Interviewer: The target is the transcriptional regulator LmrA/YxaF-like C-terminal domain-containing protein from Curtobacterium citreum.

Target sequence: MRQYFTDLVEALAGSLRRGGLPAGEAGERAIDAVATIQGALILARAHDDDATLSSILARVERRLLASHR

Starting antibody Fv, numbered sequentially along each chain: VH: QVQLQESGPGLVKPSETLSLTCTVSGGSILGVNYYWGWIRQPPGKGLEWIGSIVLGVYTKYNPSLKSRVTISVDTSKNQFSLKMNSMTAADTAVYYCAREGSSGEVPSDNESGRALVYWGQGTLVTVSS VL: QSALTQPPSVSGAPGQRVAISCTGSSADVGGGDGVHWYQQLPRTAPKLLIYGNSNRASGVPDRFSGSQSGTSASLVITGLQPEDEADYFCQSWYGKSFILVFGTGTKVTVL

Modelled complex:
């Protein structure tokens, strides 16, 4: 379980750094995204609602890719 | 850019377990909003979805196959895998791995309407004595 | 419903128009998720042609078009070419549960 979250945060933060984001900001965005993703998974399992999961994941993706300056 | 390639045995004996692996390059298996799927096609027949996994932990399966299918992820190898128990001759098919497109590849303005953009080349699995 | 219904085959001469229907329930076809279409050339993997009912994938000629109305979606090929001879499959996601449903497939023959 700990290794999964470490891998997920690094996958997202690494992608953001390769896109040009400073390491501190990339880390912060990655952690926020991971938290949102866990909430989305909880909701999907609780309500058997994969459409809501997909919607939240799409918004997380757009937020991660958004231009920043 | 993203490439998928199936690997595994081409021949499986009846009642045994099929194990296939899809190796992903050009993108992370843990990428947000990416659904990684297995689809099969018996020779001369149509396409049948087997199941999908997202974020390495959330799986959905074709209800007709659910009892004998497991999809899992190996993050260290950037791979996802299919196990299918109790194989019979009816399971002889070409097996494909595929990924749903994301923003910029196939815009996802609709939460559930995403298309399968990236496909592996397929691997034939024959179930025979 | 475990599959979307398509005609088994359609045919046309070069330059002609052919249409392929894809019929299911309103939850499958008209439920807002959109219908996707794939072309499969002999002994190759399927390739995305149309997504979200009517949007052409990158590199797909404009002689391919799609539409949806009610419980039916349609793929139309105008100006039929010999290289269009292939199998064509529609696909949708069933409701909120992410159950993927393919059509039964249509073989297009160019005469």
């Amino acid at each position: 379980m700990r290794q999964y979250f470490t891998d997920l945060v690094e996958a997202l933060a690494g992608s953001l750094r390769r896109g040009g984001l400073p390491a501190g900001e990339a880390g912060e965005r990655a952690i926020d995204a991971v938290a949102t993703i866990q909430g989305a998974l909880i909701l999907a399992r609780a309500h058997d609602d994969d459409a809501t999961l997909s919607s939240i994941l799409a918004r997380v993706e757009r937020r991660l890719l958004a231009s920043h300056r | 850019q993203v490439q998928l390639q199936e690997s595994g045995p081409g021949l499986v004996k009846p009642s045994e377990t099929l194990s296939l692996t899809c190796t992903v390059s050009g993108g992370s298996i843990l990428g947000v909003n990416y659904y990684w799927g297995w689809i099969r096609q018996p020779p001369g027949k149509g396409l049948e979805w087997i199941g999908s996994i997202v974020l390495g932990v959330y799986t959905k399966y074709n209800p007709s196959l659910k009892s004998r299918v497991t999809i899992s992820v190996d993050t260290s190898k950037n791979q996802f895998s299919l196990k299918m128990n109790s194989m019979t001759a009816a399971d002889t098919a070409v097996y494909y791995c595929a990924r749903e497109g994301s923003s910029g590849e196939v815009p996802s303005d609709n939460e559930s309407g995403r298309a399968l953009v990236y496909w592996g080349q397929g691997t034939l699995v024959t179930v025979s004595s | 419903q475990s599959a979307l219904t398509q005609p088994p085959s359609v045919s046309g001469a070069p330059g002609q128009r052919v249409a392929i229907s894809c019929t299911g329930s309103s939850a499958d076809v008209g439920g807002g998720d959109g219908v996707h279409w794939y072309q499969q050339l002999p002994r190759t993997a399927p390739k995305l042609l149309i997504y979200g009912n009517s949007n052409r994938a990158s590199g797909v000629p404009d002689r391919f078009s799609g539409s949806q109305s009610g419980t039916s979606a349609s793929l139309v090929i105008t100006g039929l070419q010999p290289e269009d001879e292939a199998d064509y499959f529609c696909q949708s996601w069933y409701g909120k549960s992410f159950i993927l449903v393919f059509g039964t497939g249509t073989k297009v023959t160019v005469l």

Designer: All structures and effects on binding here are computed, from a model's assessment of the predicted interface, rather than measured.

Interviewer: What does heavy Y35->F do? The tyrosine only grazes target L53, S54 and L57.

Designer: It is predicted to be neutral, so the parent stays. Phenylalanine makes no lasting target contact, and the hydroxyl seems to contribute little in this setting.

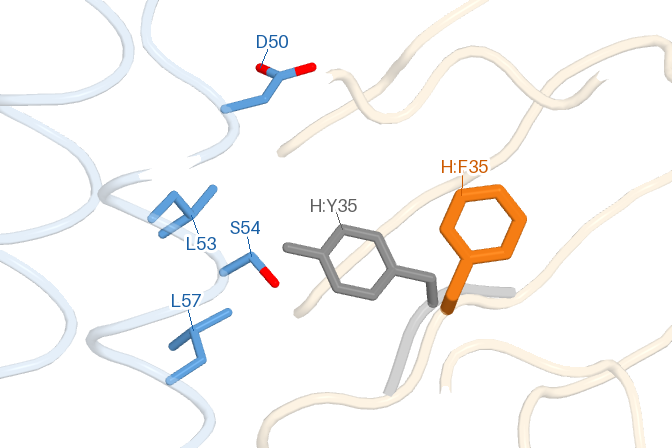
Heavy Y35->F, old side chain gray and new orange, with target D50, L53, S54 and L57 in blue. Only one of the repeated predictions is pictured each time, with dashes for its possible hydrogen bonds; only those that persist from model to model count as bonds in the text.

Interviewer: What about heavy Y58->D with heavy S108->D? The tyrosine lies against target L41, A44, R45, D50 and L53 and hydrogen-bonds to D50, while the serine has no regular partner.

Designer: That design is predicted to bind far worse, and its placement is uncertain. Aspartate may be repelled by target D50, though neither replacement is isolated.

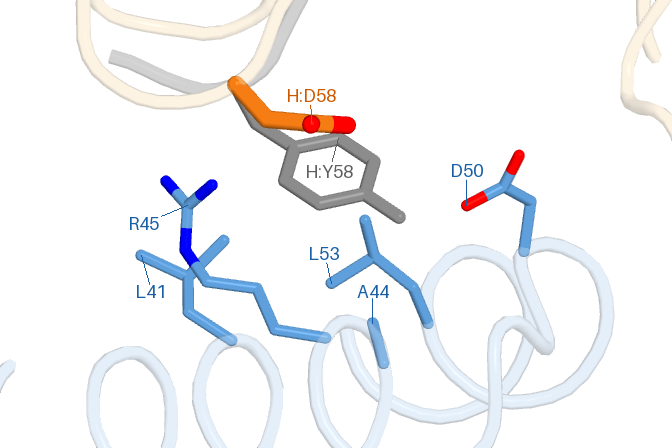
Heavy Y58->D, overlaid on the parent's pose, with target L41, A44 and D50.

Interviewer: And heavy Y58->F alone, at that same site?

Designer: It is predicted to weaken binding greatly, leaving no reliable pose. Only the hydroxyl is removed, which suggests that a polar partner for target D50 matters here.

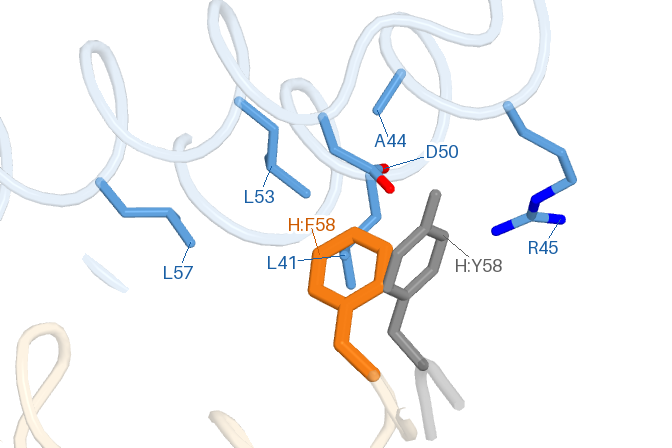
Heavy Y58->F with target L41, A44, R45 and D50.

Interviewer: Suppose heavy Y58->F comes with heavy L55->T. The leucine touches target I37 and L57, and its backbone hydrogen-bonds to target Y4.

Designer: The pair is predicted to be strongly deleterious, with no trustworthy contacts. Threonine offers less hydrophobic surface, but the phenylalanine could explain the loss by itself.

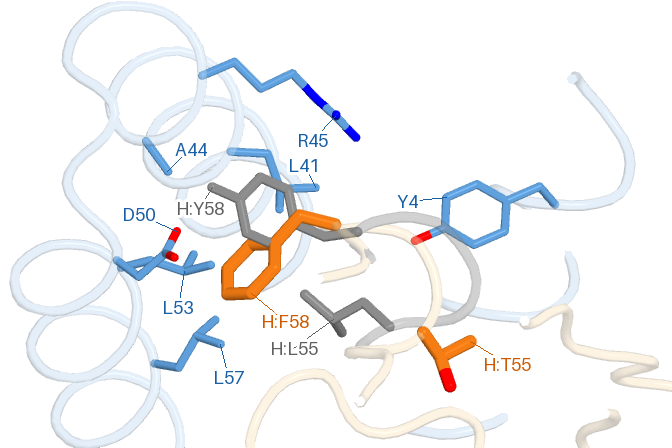
Heavy Y58->F and L55->T, overlaid on the parent's pose, with target Y4, D50 and L57.

Interviewer: Another design combines heavy N33->D, Y34->L, Y58->F and S108->R. Heavy N33 rests against target L57 and A58, and heavy Y34 brushes target E61.

Designer: It is predicted to bind much worse and cannot be placed with confidence. Since it again lacks the heavy Y58 hydroxyl, it says little about the other replacements.

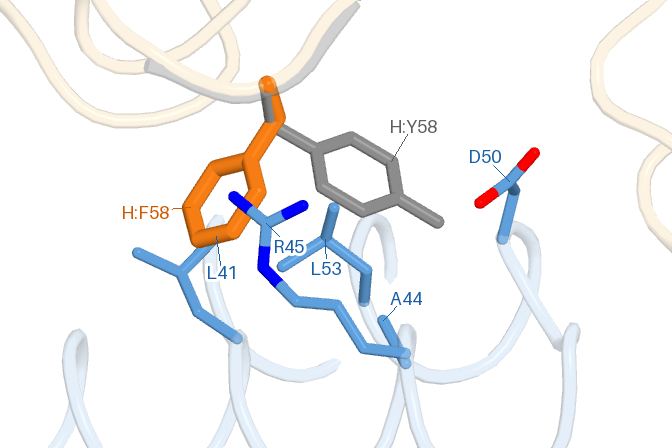
Heavy Y58->F, overlaid on the parent's pose, with target L41, R45 and D50.

Interviewer: How about heavy S28->Y, V54->Q, S103->D and R114->K? Heavy S28 skims target A11, heavy V54 skims target L53 and L57, and the others make no consistent contact.

Designer: Together they are predicted to weaken binding, so the parent remains. The pose is unresolved. Polar glutamine may suit those leucines poorly, but no single replacement can be blamed.

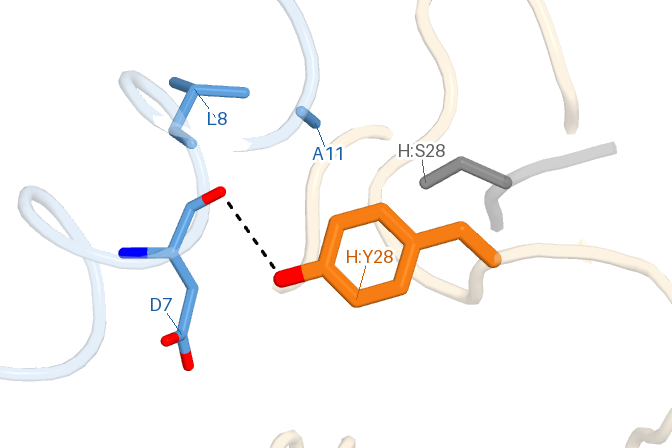
Heavy S28->Y with target D7, L8 and A11.

Interviewer: What happens with heavy V32->I and Y58->R? The valine, in CDR-H1, meets target L12, L57, V60 and E61, while the tyrosine, in CDR-H2, hydrogen-bonds to target D50.

Designer: This design is predicted to bind far better and becomes the parent. Arginine still lies along target L41 and A44 and forms salt bridges with target D48 and D50. Isoleucine reaches target I37 in place of L57, and heavy Y35 gains a hydrogen bond to target D50. Arginine's aliphatic stem and positive tip plausibly suit a hydrophobic patch beside an acidic loop, although isoleucine may share the credit.

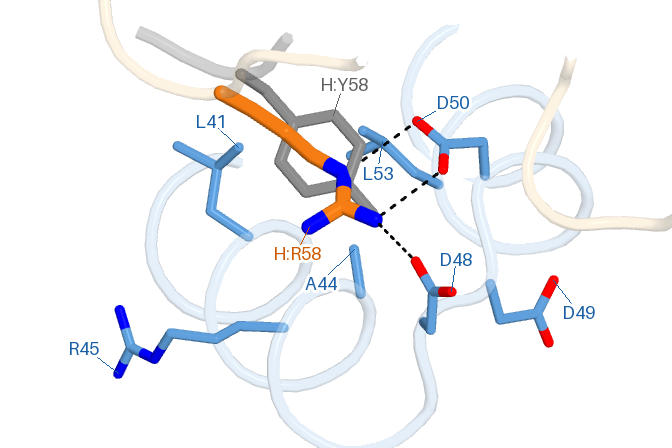
Heavy Y58->R with target L41, A44, D48 and D50.

Interviewer: In CDR-L3, what about light G95->S and F98->T? The glycine has no stable contact, and the phenylalanine covers target D50, A51 and S54.

Designer: They are predicted to weaken binding sharply. Serine finds no partner, threonine retains only target D50, and heavy K60 loses its salt bridge to that residue. Lost aromatic packing or glycine flexibility could be responsible.

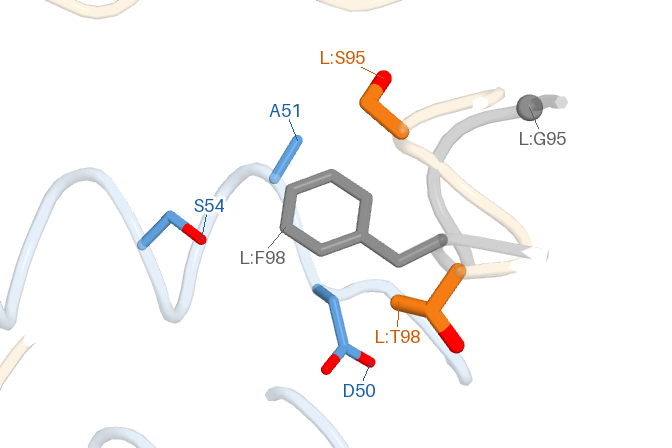
Light F98->T and G95->S with target D50, A51 and S54.

Interviewer: And heavy N33->K with light D33->G? In this parent the asparagine hydrogen-bonds to target E61, while the aspartate has no persistent contact.

Designer: The combination is predicted to be deleterious and is dropped. Lysine forms a salt bridge with target E61, but heavy Y35 loses its hold on target D50. The loss at the acidic loop may outweigh the new charge pair.

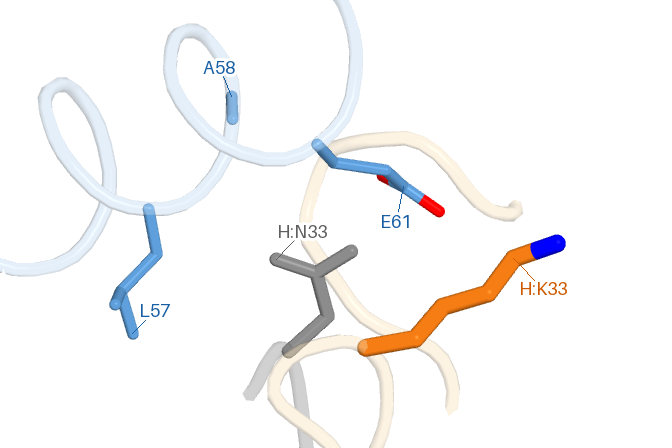
Heavy N33->K with target L57, A58 and E61.

Interviewer: Heavy N33->K and light F98->T now come with heavy E100->I and light D28->K. The asparagine and phenylalanine start with the same contacts as before, and neither acidic residue steadily touches the target.

Designer: This set is predicted to strengthen binding, and all four carry forward. Heavy K33 bridges to target E61 and also lies along target L57 and A58, while light T98 meets target D48 and D50. Both replacements also appear in designs predicted to bind worse, so context seems to matter. Removing negative charge may help against an acidic site, but nothing isolates that effect.

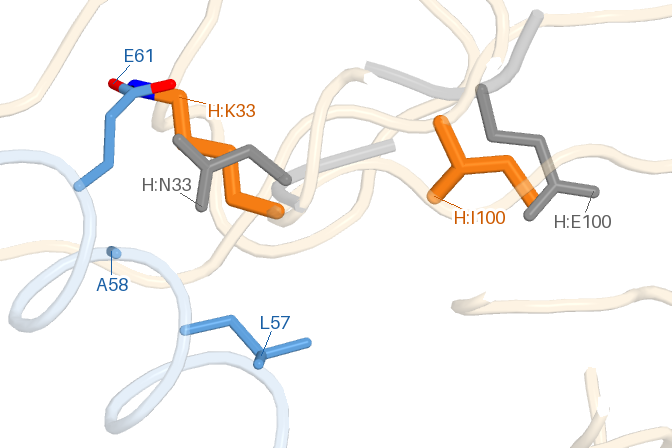
Heavy N33->K and E100->I with target L57, A58 and E61.

Interviewer: What does light L100->A do alone? That leucine has no regular contact with the target.

Designer: It is predicted to be beneficial and joins the parent. Alanine has no target partner either, but heavy Y35 gains a hydrogen bond to the backbone of target D50, and light K96 gains a backbone hydrogen bond with target A51. The effect is presumably indirect, perhaps letting CDR-L3 settle differently.

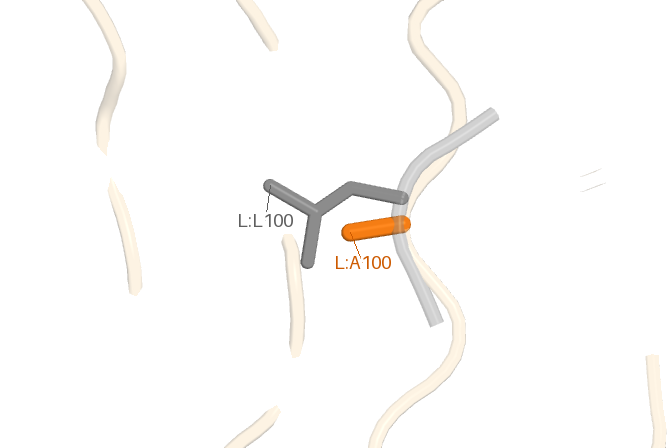
Light L100->A, with no target residue near enough to draw.

Interviewer: Consider heavy Y35->D and G56->Y with light K96->N and S97->R. Heavy Y35 hydrogen-bonds to target D50, and heavy G56 grazes target Y4. Light K96 has a salt bridge to target D49 and backbone bonds to D50 and A51, while light S97 brushes target D48 and D50.

Designer: The design is predicted to bind far worse, with no dependable pose. It probably suffers from putting a carboxylate beside the acidic loop and removing the lysine, though crowding at the former glycine is also possible.

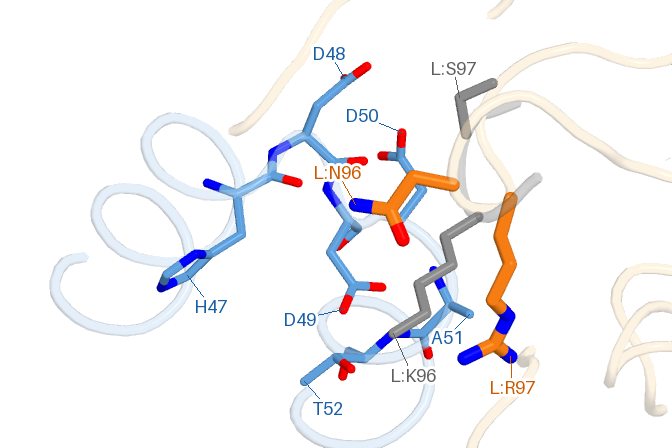
Light K96->N and S97->R, overlaid on the parent's pose, with target D48, D49, D50 and A51.

Interviewer: What about heavy G104->P with light D33->G? The glycine, in CDR-H3, has no settled contact, and the aspartate now just reaches target A51.

Designer: They are predicted to strengthen binding, giving a new parent. Neither new residue engages the target, but heavy D109 gains a salt bridge to target R62 and contact with A58. Heavy E111 meets target A51, while heavy S103 releases target S54 and S55. Proline may reshape CDR-H3, though its effect is not separated from the light replacement.

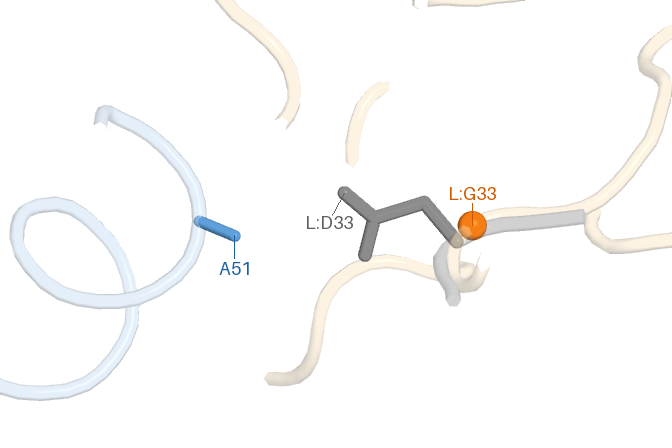
Light D33->G with target A51.

Interviewer: How do heavy L30->V and I32->L fare with light S97->H and T98->N? Heavy L30 contacts target Y4, D7 and L8, and heavy I32 contacts target L8, I37, V60 and E61. The two light residues span target D48 through A51.

Designer: They are predicted to be highly deleterious. The pose shifts, leaving valine and histidine with only glancing contacts. Although the new leucine and asparagine make hydrogen bonds, heavy K33 loses its salt bridge to target E61 and heavy Y35 its hydrogen bond to target D50. Side-chain shape in CDR-H1 may help set the pose, but the light replacements could contribute too.

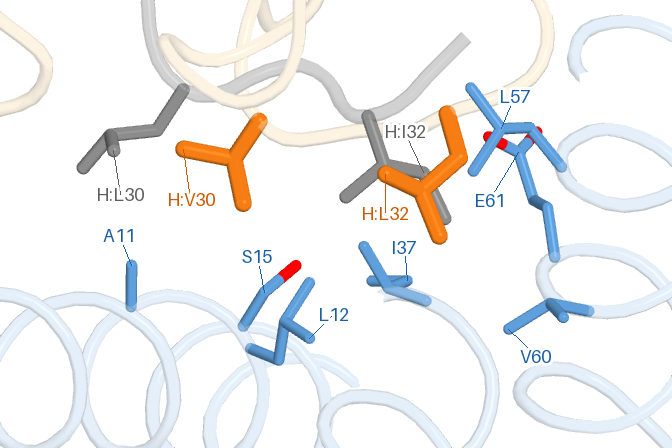
Heavy I32->L and L30->V with target A11, L12, I37, V60 and E61.

Interviewer: And heavy L30->W with L55->N? The first leucine sits against target Y4, D7 and L8, the second against target F5, I37, L41 and L57.

Designer: That pair is predicted to weaken binding severely, so the parent stands. No clear pose emerges. Tryptophan may be too bulky, and asparagine is probably too polar for that hydrophobic patch.

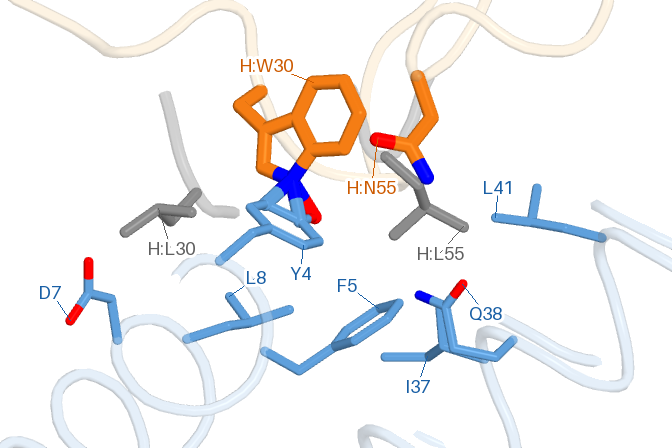
Heavy L55->N and L30->W with target Y4, F5, L8, I37 and L41.

Interviewer: Which design comes out best overall?

Designer: The one carrying heavy V32->I, N33->K, Y58->R, E100->I and G104->P, with light D28->K, D33->G, F98->T and L100->A. It is predicted to bind far better than the start, with a confidently modelled interface.

Its sequence: VH: QVQLQESGPGLVKPSETLSLTCTVSGGSILGIKYYWGWIRQPPGKGLEWIGSIVLGVRTKYNPSLKSRVTISVDTSKNQFSLKMNSMTAADTAVYYCARIGSSPEVPSDNESGRALVYWGQGTLVTVSS VL: QSALTQPPSVSGAPGQRVAISCTGSSAKVGGGGGVHWYQQLPRTAPKLLIYGNSNRASGVPDRFSGSQSGTSASLVITGLQPEDEADYFCQSWYGKSTIAVFGTGTKVTVL

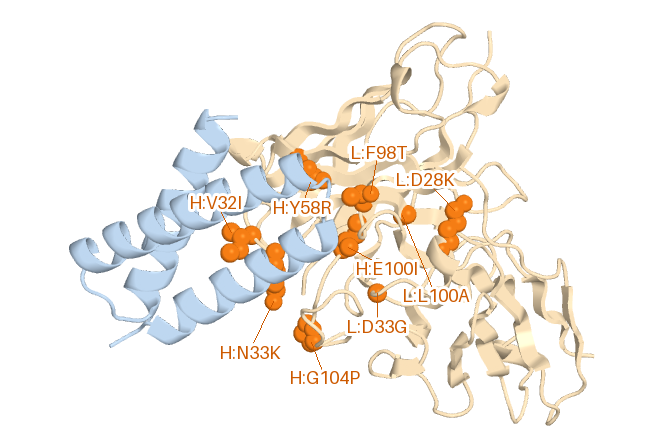
The final complex, with the target pale blue, the binder pale orange and side chains that differ from the start as orange spheres.

Interviewer: What does this target want from a binder?

Designer: The predictions favor positive charges and hydrogen-bond donors around the target's acidic loop, D48 to D50, supplied by heavy R58, K60 and Y35 and the backbone of light K96. They favor aliphatic side chains at heavy L30, I32, L55 and V57, against the helical surface that includes target Y4, F5, L8, I37, L41 and L57. The favored design also pairs heavy K33 with target E61 and heavy D109 with target R62, and a small residue at light 100 seems to help indirectly.

They disfavor phenylalanine at heavy 58, which offers target D50 no polar partner. Less certainly, because those replacements come in groups, they argue against aspartates facing the acidic loop, polar residues at heavy 55, and resizing heavy L30.